# Fitting an antibody to a charged face of chorismate mutase

This site on chorismate mutase from Carnobacteriaceae poses a mixed chemical problem. Its largely helical surface scatters small hydrophobic side chains among acids and bases, so a binder must cover the greasy patches while leaving each charge a partner or access to water.

Target sequence: MLENERKSIDEIDRQLVALFEKRMHVTKKIAQVKSENQLPIYDAVREAAVIDKVIQYLTDDSLSEELSQFYVSLMNISKNYQEKTSK

Starting antibody Fv: VH: QVQLQESGPELVKPGASVKISCKASGYTSTYPFVSWVKQSNGKSLEWIGIILTYYGDINYNQKFKGKATLTVDQASSTAYMQLNSLTSEDSAVYYCVRSGKKVSSFGYWGQGTTLTVSS VL: DIVLTQSPSSIYASLGERVTLTCKASQDVDSNLNWFQQKPGKSPKTLIYRASNLDDGVPSRFSGGGSGQDYSLTISSLEFEDIGIYYCLQGYSDPMTFGGGTRLEIK

Structure prediction before any mutation:
């Protein structure tokens, strides 16, 4: 009934997890640079700029609001992780 | 069908405070950012600050720290800006600017609120 | 603060002309450069985001370009409804800043 669709999502999820790990490792390096330069972790101006940039990557414009919500959540998770691991 | 309705024009005395509202309607989902902009003499534009509606993170232009206070009420889809200790230099048109579908900041502009500070 | 310098300050052009406005940033803004239009007596309307991307409902005669510090807005064939003031805005660095505007008028 939904077997092919569920297999497709499973494969996509493996890719998403791999990219999430890579992104989290890069944001940890960014946190080190911020700490060394006494820059704040929280910067709504930069977050808005990141969201504008990633919306530009879409080929399906109907997903822009969903991608924005996704990136707001993703960046909040990343900021919390940066605080947690910079101790 | 997105509409941003700012509160009406204000005529106030020096030293007073005012709270400008920006109510959004016609949205099918929440948008993450609201910015506020001051326009003086119909030309000069200054960014006041930005608020992340989901988590309440705020960045103010240093020039407006202590002058402006940004808040949101998510239940009513309304953003607010309070301006304190008003002087004639605060007379301007004030815009709220919200995320659009493709522009996370500066997507939709409100109609503007004219503030006149007069003795 | 990042200073945006718009030029020229005013343009007087004929219907159907190609018109180009420029915006120079005091430092690299990584294409975080928006353009918006303010018609007389109206609130602003966003035209271009991230240097070159048209917002929904913007006529295709508008285009944006540039990178780094140097950005431009082009109207390929001027129409009467294009009268107004055009502003650039950078969202790269806090504080966000605006250009001084370019006034566009019809001869």
């Amino acid at each position: 009934m939904l077997e092919n669709e569920r297999k497709s999502i499973d494969e996509i999820d493996r890719q998403l997890v791999a990219l999430f790990e890579k992104r989290m490792h890069v944001t940890k390096k960014i946190a080190q640079v911020k700490s060394e330069n006494q820059l704040p972790i929280y910067d709504a101006v930069r977050e808005a700029a990141v969201i504008d940039k990633v919306i530009q990557y879409l080929t399906d414009d109907s997903l822009s609001e969903e991608l924005s919500q996704f990136y707001v959540s993703l960046m909040n998770i990343s900021k919390n992780y940066q605080e947690k691991t910079s101790k | 069908q997105v509409q941003l309705q700012e509160s009406g024009p204000e005529l106030v005395k020096p030293g007073a405070s005012v709270k400008i509202s920006c109510k959004a309607s016609g949205y099918t989902s929440t948008y993450p950012f609201v910015s506020w902009v001051k326009q003086s003499n119909g030309k000069s534009l200054e960014w006041i600050g930005i608020i992340l509606t989901y988590y309440g993170d705020i960045n103010y232009n240093q020039k407006f720290k202590g002058k402006a206070t940004l808040t949101v009420d998510q239940a009513s889809s309304t953003a607010y800006m309070q301006l304190n200790s008003l002087t004639s230099e605060d007379s301007a048109v004030y815009y709220c600017v919200r995320s659009g579908k493709k522009v996370s900041s500066f997507g939709y502009w409100g109609q503007g609120t004219t503030l006149t500070v007069s003795s | 603060d990042i200073v945006l310098t718009q030029s020229p300050s005013s343009i007087y052009a004929s219907l159907g002309e190609r018109v180009t406005l420029t915006c120079k940033a005091s430092q690299d803004v990584d294409s975080n450069l928006n353009w918006f239009q303010q018609k007389p007596g109206k609130s602003p309307k966003t035209l271009i985001y991230r240097a070159s991307n048209l917002d929904d409902g913007v006529p295709s005669r508008f285009s944006g370009g540039g990178s780094g510090q140097d950005y431009s807005l082009t109207i390929s064939s001027l129409e009467f409804e294009d009268i107004g003031i055009y502003y650039c805005l950078q969202g790269y660095s806090d504080p966000m800043t605006f250009g001084g505007g370019t006034r566009l008028e019809i001869k």

Nothing here is measured in a lab: the structures are computed, and each outcome reflects a prediction model's assessment of the interface.

The antibody's heavy and light chains carry the prefixes H: and L:, target residues have none, and numbering is sequential along each chain. Each design modifies the baseline, the best sequence so far, and its substitutions carry forward only if it comes out ahead.

## 1. What do L:Asn32Ser and L:Asp94Ser do?

Prediction: The pair comes out ahead and becomes the baseline. L:Asp94 sits near the target's Asp43, and serine removes that pairing of negative charges while still resting against Val45. Relief of repulsion is a plausible cause, though L:Tyr92 also gains contact with Arg46. Position L:32 only grazes Ala49 either way.

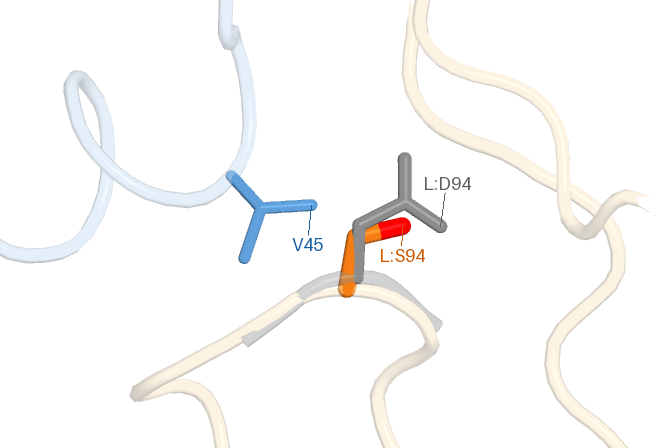
L:Asp94Ser beside Val45, with the old side chain gray, the new one orange and the target blue. Only one of the repeated predictions is pictured each time, with dashes for its possible hydrogen bonds; the text goes by what most predictions agree on, which may be fewer bonds.

## 2. How do H:Ile50Leu, H:Asn59Leu and L:Ser93Thr fare?

Prediction: They come out behind. Both leucines touch Ala44, and L:Thr93 makes only glancing contacts. Elsewhere, H:Phe33 loses Glu47 and H:Ser105 loses its hydrogen bond to Asp52, which may outweigh the added hydrophobic contact.

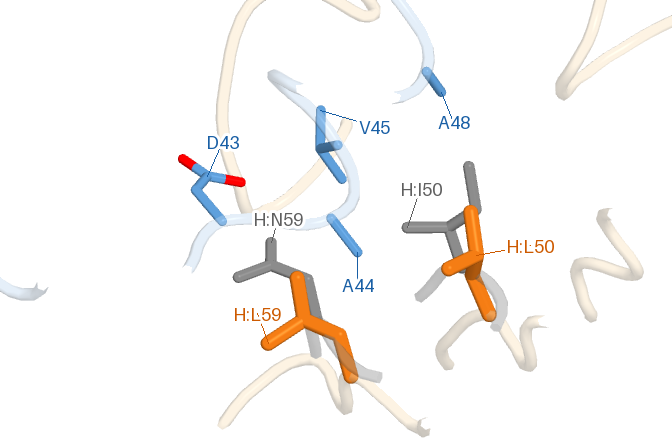
H:Asn59Leu and H:Ile50Leu near Asp43, Ala44, Val45 and Ala48.

## 3. What follows from H:Phe33Ile and L:Arg50Pro?

Prediction: The pair is expected to diminish binding. The phenylalanine ring lies against Glu47, Ala48 and Ile51, whereas isoleucine scarcely reaches Ile51. Proline keeps arginine's contact with Asp52 but gives up Lys53 and the hydrogen bond to Gln56. Either shortened side chain could be responsible.

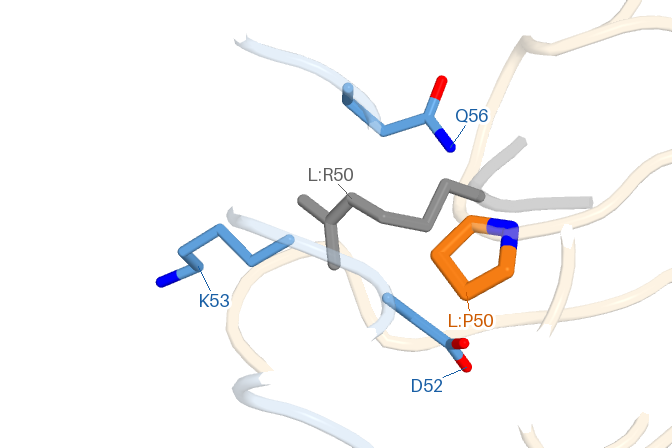
L:Arg50Pro with Asp52, Lys53 and Gln56.

## 4. What about H:Phe33Tyr with H:Ser105Ala?

Prediction: This design is about level, so the baseline stays. Tyrosine keeps the ring on Ala48 and Ile51 and adds a hydrogen bond to Glu47, while alanine loses serine's bond to Asp52. The gain and loss may cancel.

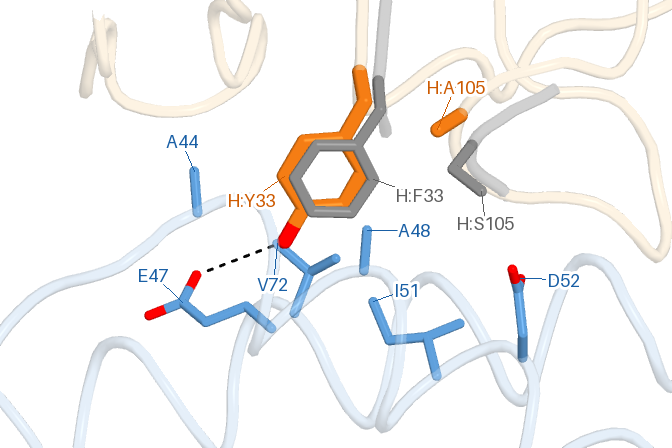
H:Phe33Tyr and H:Ser105Ala near Glu47, Ala48, Ile51 and Asp52.

## 5. How do H:Tyr54Ile and L:Arg50His compare?

Prediction: They roughly tie with the baseline. Histidine loses Asp52 but preserves contact with Lys53 and the hydrogen bond to Gln56, perhaps covering much of arginine's role. Isoleucine only brushes Val72, which tyrosine rests against.

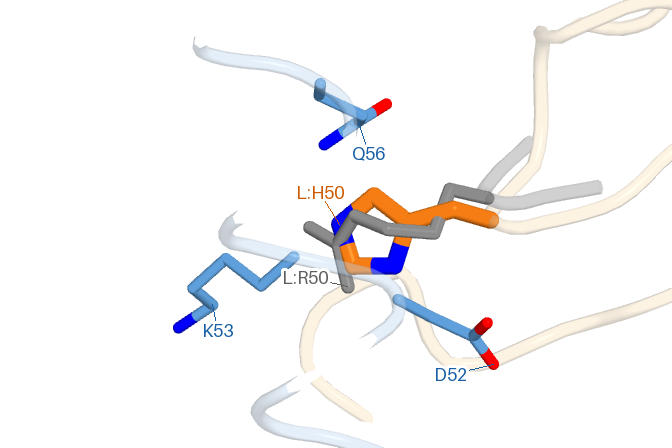
L:Arg50His facing Asp52, Lys53 and Gln56.

## 6. What happens with H:Lys101His and L:Arg50Gly?

Prediction: The design falls behind. H:His101 gains a hydrogen bond to Glu65, but glycine has no side chain to span Asp52, Lys53 and Gln56. Alongside the proline and histidine results, this suggests that reaching the latter two from L:50 matters.

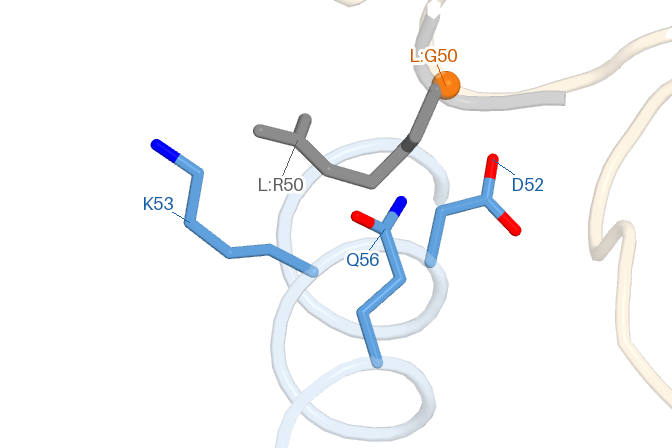
L:Arg50Gly opposite Asp52, Lys53 and Gln56.

## 7. What do H:Pro32Lys, H:Phe33Tyr and H:Ser104Ala do together?

Prediction: The trio is predicted to boost binding and carries forward. H:Lys32 trades proline's contact with Val72 for a salt bridge to Glu65, and H:Tyr33 hydrogen-bonds to Glu47. H:Ala104 sheds serine's side-chain hydrogen bonds but nestles against Ala48 and Ile51, keeping its backbone bond to Asp52. Each plausibly suits its neighbours, but none can be credited alone.

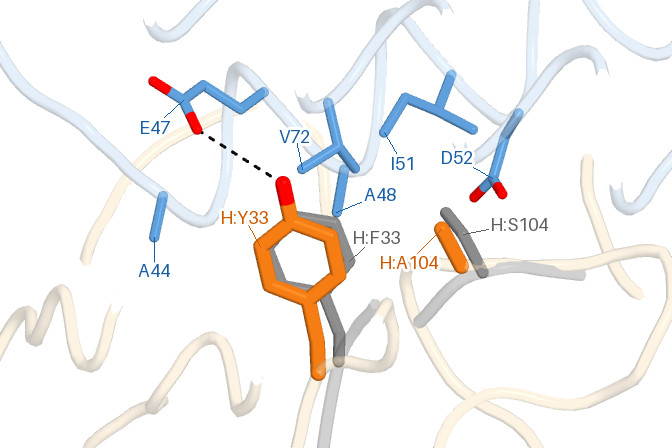
H:Phe33Tyr and H:Ser104Ala among Glu47, Ala48, Ile51 and Asp52.

## 8. Where do H:Tyr27His and L:Asn53Val land?

Prediction: They finish about even with the new baseline. Histidine gains a hydrogen bond to Glu65, while valine replaces asparagine's hydrogen bond to Gln56 with simple packing. One polar contact may be offsetting another.

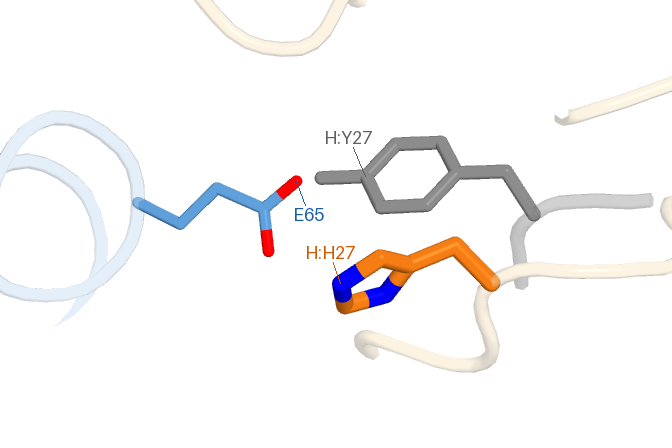
H:Tyr27His beside Glu65.

## 9. What is the effect of L:Tyr49Thr and L:Ser93Phe?

Prediction: Modelled binding hardly changes. Framework position L:49 has no lasting target contact with either residue. Despite its bulk, L:Phe93 only skims Val45 and Arg46, whereas serine sits against Arg46. H:Tyr33 also loses its bond to Glu47 without an evident net cost.

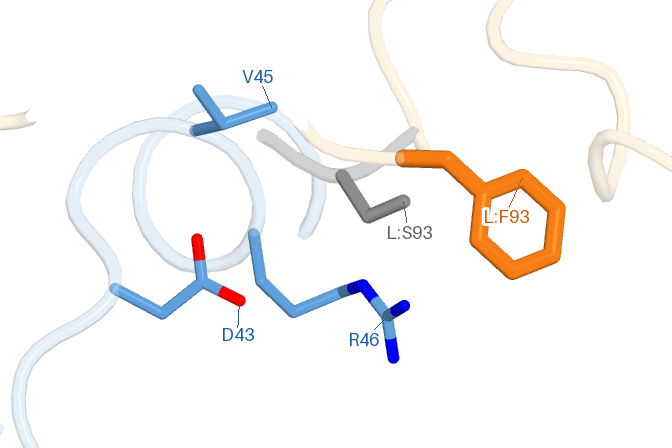
L:Ser93Phe near Asp43, Val45 and Arg46.

## 10. How do H:Thr30Leu and H:Tyr54Lys fare?

Prediction: They come out ahead and join the baseline. Neither position steadily touches the target, before or after. Elsewhere, H:Lys101 settles against Glu65 and H:Tyr31 loses a hydrogen bond to Gln69. These contacts do not explain the gain.

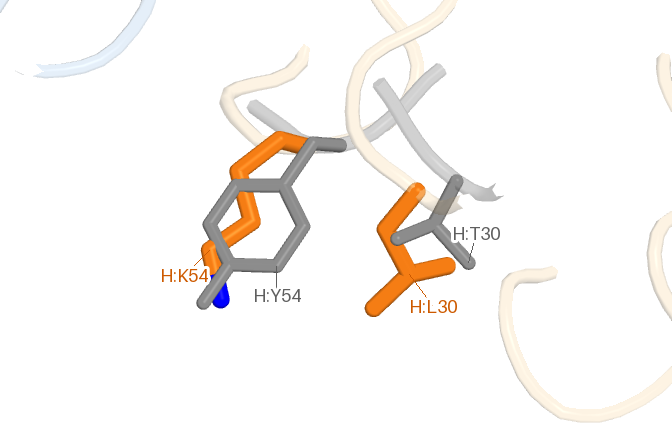
H:Thr30Leu and H:Tyr54Lys, with no target residue close enough to draw.

## 11. What comes of H:Ile58Thr and H:Ser99Gly?

Prediction: The result is essentially a draw. Neither original residue engages the target, and of the replacements only threonine grazes it, at Tyr42. H:Tyr27 gains a hydrogen bond to Glu65, while H:Ala104 loses its packing with Ala48 and Ile51.

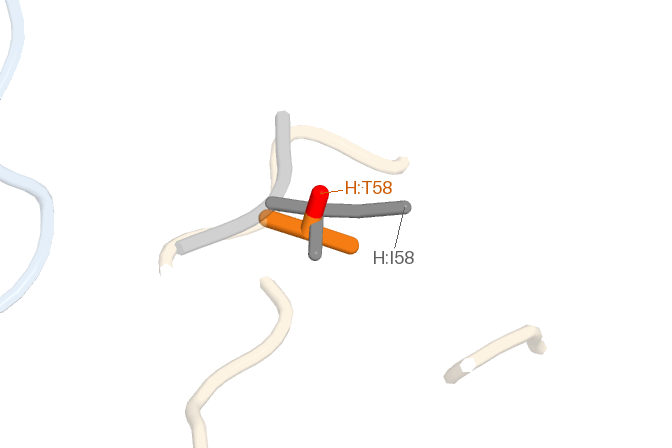
H:Ile58Thr, with no target residue near enough to show.

## 12. What about H:Leu52Gly with H:Asn59Asp?

Prediction: Binding is expected to diminish. Glycine removes leucine's hydrophobic contact with Val72. Aspartate loses asparagine's hydrogen bond to the Ala44 backbone and puts a negative charge near Asp43. Lost contacts and repulsion could both contribute.

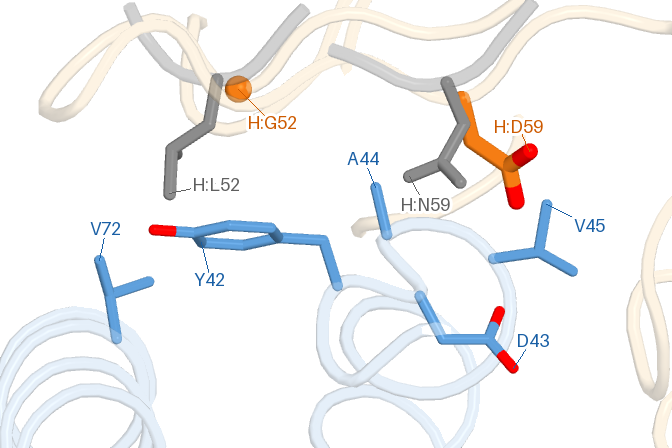
H:Asn59Asp and H:Leu52Gly with Asp43, Ala44 and Val72.

## 13. How do H:Tyr33Lys and L:Tyr92Met compare?

Prediction: This design comes out far behind. Lysine forms a salt bridge with Asp52 and still touches Ala48, but abandons Ala44, Ile51 and the hydrogen bond to Glu47. Methionine loses both the packing and the backbone hydrogen bond that L:Tyr92 makes with Arg46. A new charge pair apparently cannot replace what these aromatic residues provide.

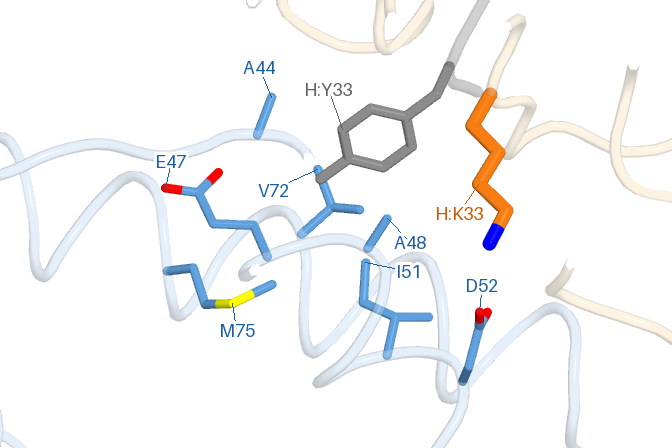
H:Tyr33Lys amid Ala44, Glu47, Ala48, Ile51 and Asp52.

## 14. What happens with H:Ser29Tyr and L:Tyr92Glu?

Prediction: The pair stays level with the baseline. Glutamate engages Arg46 through a salt bridge, which may compensate for the lost tyrosine contacts, although L:Ser94 loses its bonds to Asp43. H:Ser29 only brushes Gln69, and its replacement finds no stable partner.

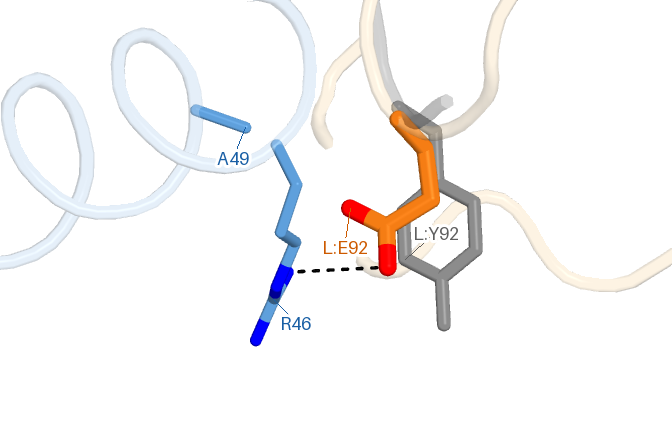
L:Tyr92Glu beside Arg46 and Ala49.

## 15. Where do H:Ser105Lys and L:Ser94Asp land?

Prediction: They come out behind. Lysine still touches Ala48 but forfeits serine's hydrogen bonds to Asp52. Restoring L:Asp94 replaces hydrogen bonds to Asp43 with a nearby like charge. That echoes designs 1 and 12, though none tests the charge alone.

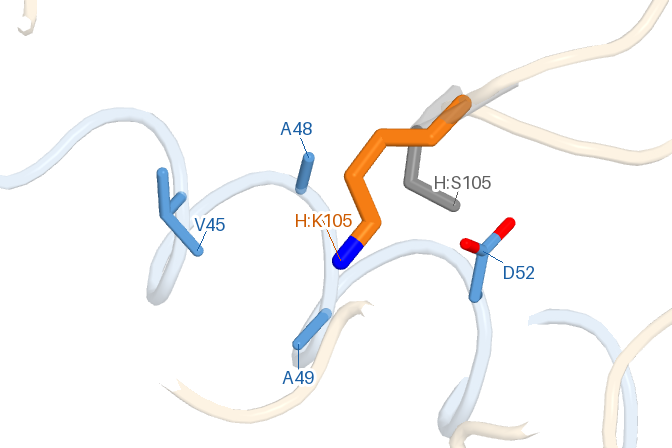
H:Ser105Lys near Val45, Ala48, Ala49 and Asp52.

## 16. What do H:Ser29Phe and L:Met96Ala do?

Prediction: Together they are expected to boost binding, and both are kept. Phenylalanine makes no persistent target contact, and alanine loses most of methionine's contact with Val45. The benefit may be indirect, since H:Tyr33 gains packing against Glu47 and Val72, and H:Ile50 against Ala44.

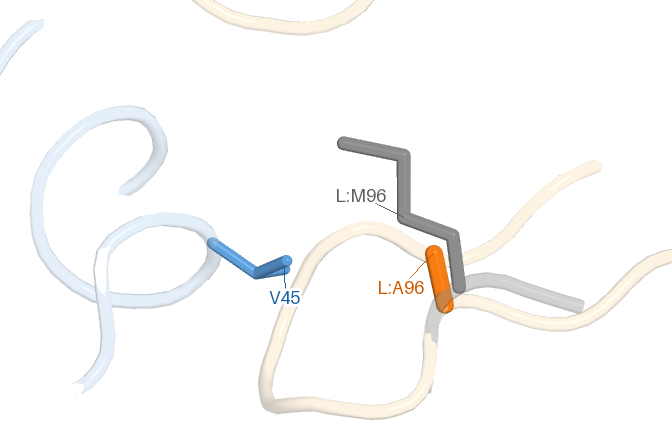
L:Met96Ala beside Val45.

## The resulting antibody

Design 16 is the best overall and comes out far ahead of the start in the prediction, with moderate confidence in its modelled interface. It carries H:Ser29Phe, H:Thr30Leu, H:Pro32Lys, H:Phe33Tyr, H:Tyr54Lys, H:Ser104Ala, L:Asn32Ser, L:Asp94Ser and L:Met96Ala.

Final sequence: VH: QVQLQESGPELVKPGASVKISCKASGYTFLYKYVSWVKQSNGKSLEWIGIILTKYGDINYNQKFKGKATLTVDQASSTAYMQLNSLTSEDSAVYYCVRSGKKVASFGYWGQGTTLTVSS VL: DIVLTQSPSSIYASLGERVTLTCKASQDVDSSLNWFQQKPGKSPKTLIYRASNLDDGVPSRFSGGGSGQDYSLTISSLEFEDIGIYYCLQGYSSPATFGGGTRLEIK

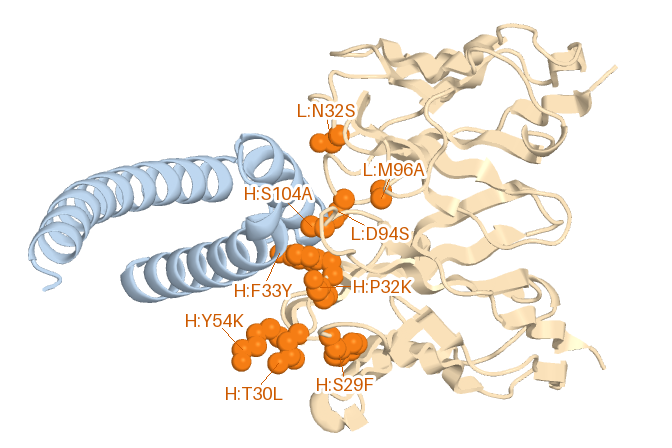
The final complex, with the target pale blue, the binder pale orange and the changed side chains as orange spheres.

## What this target wants

The predictions favor an aromatic ring at H:33 over Ala44, Ala48 and Ile51, with tyrosine also able to bond to Glu47. Around it, H:Trp47 and H:Ile50 cover Val45, while H:Tyr31, H:Leu52 and H:Tyr55 cover Val72. Small residues at H:104 and H:105 offer hydrogen bonds to Asp52.

Among the polar contacts, they favor a side chain at L:50 that reaches Lys53 and Gln56, such as arginine or histidine, and tyrosine or glutamate at L:92 for Arg46. Neutral hydrogen-bonding residues at H:59 and L:94 suit the region around Asp43. The final model also keeps salt bridges from H:Asp57 to Lys79, H:Lys102 to Asp61 and L:Asp30 to Lys53.

Because the substitutions come in groups, these preferences are inferences. With that caveat, the predictions argue against placing acids beside Asp43, cutting L:50 down to glycine or proline, and removing the ring at H:33.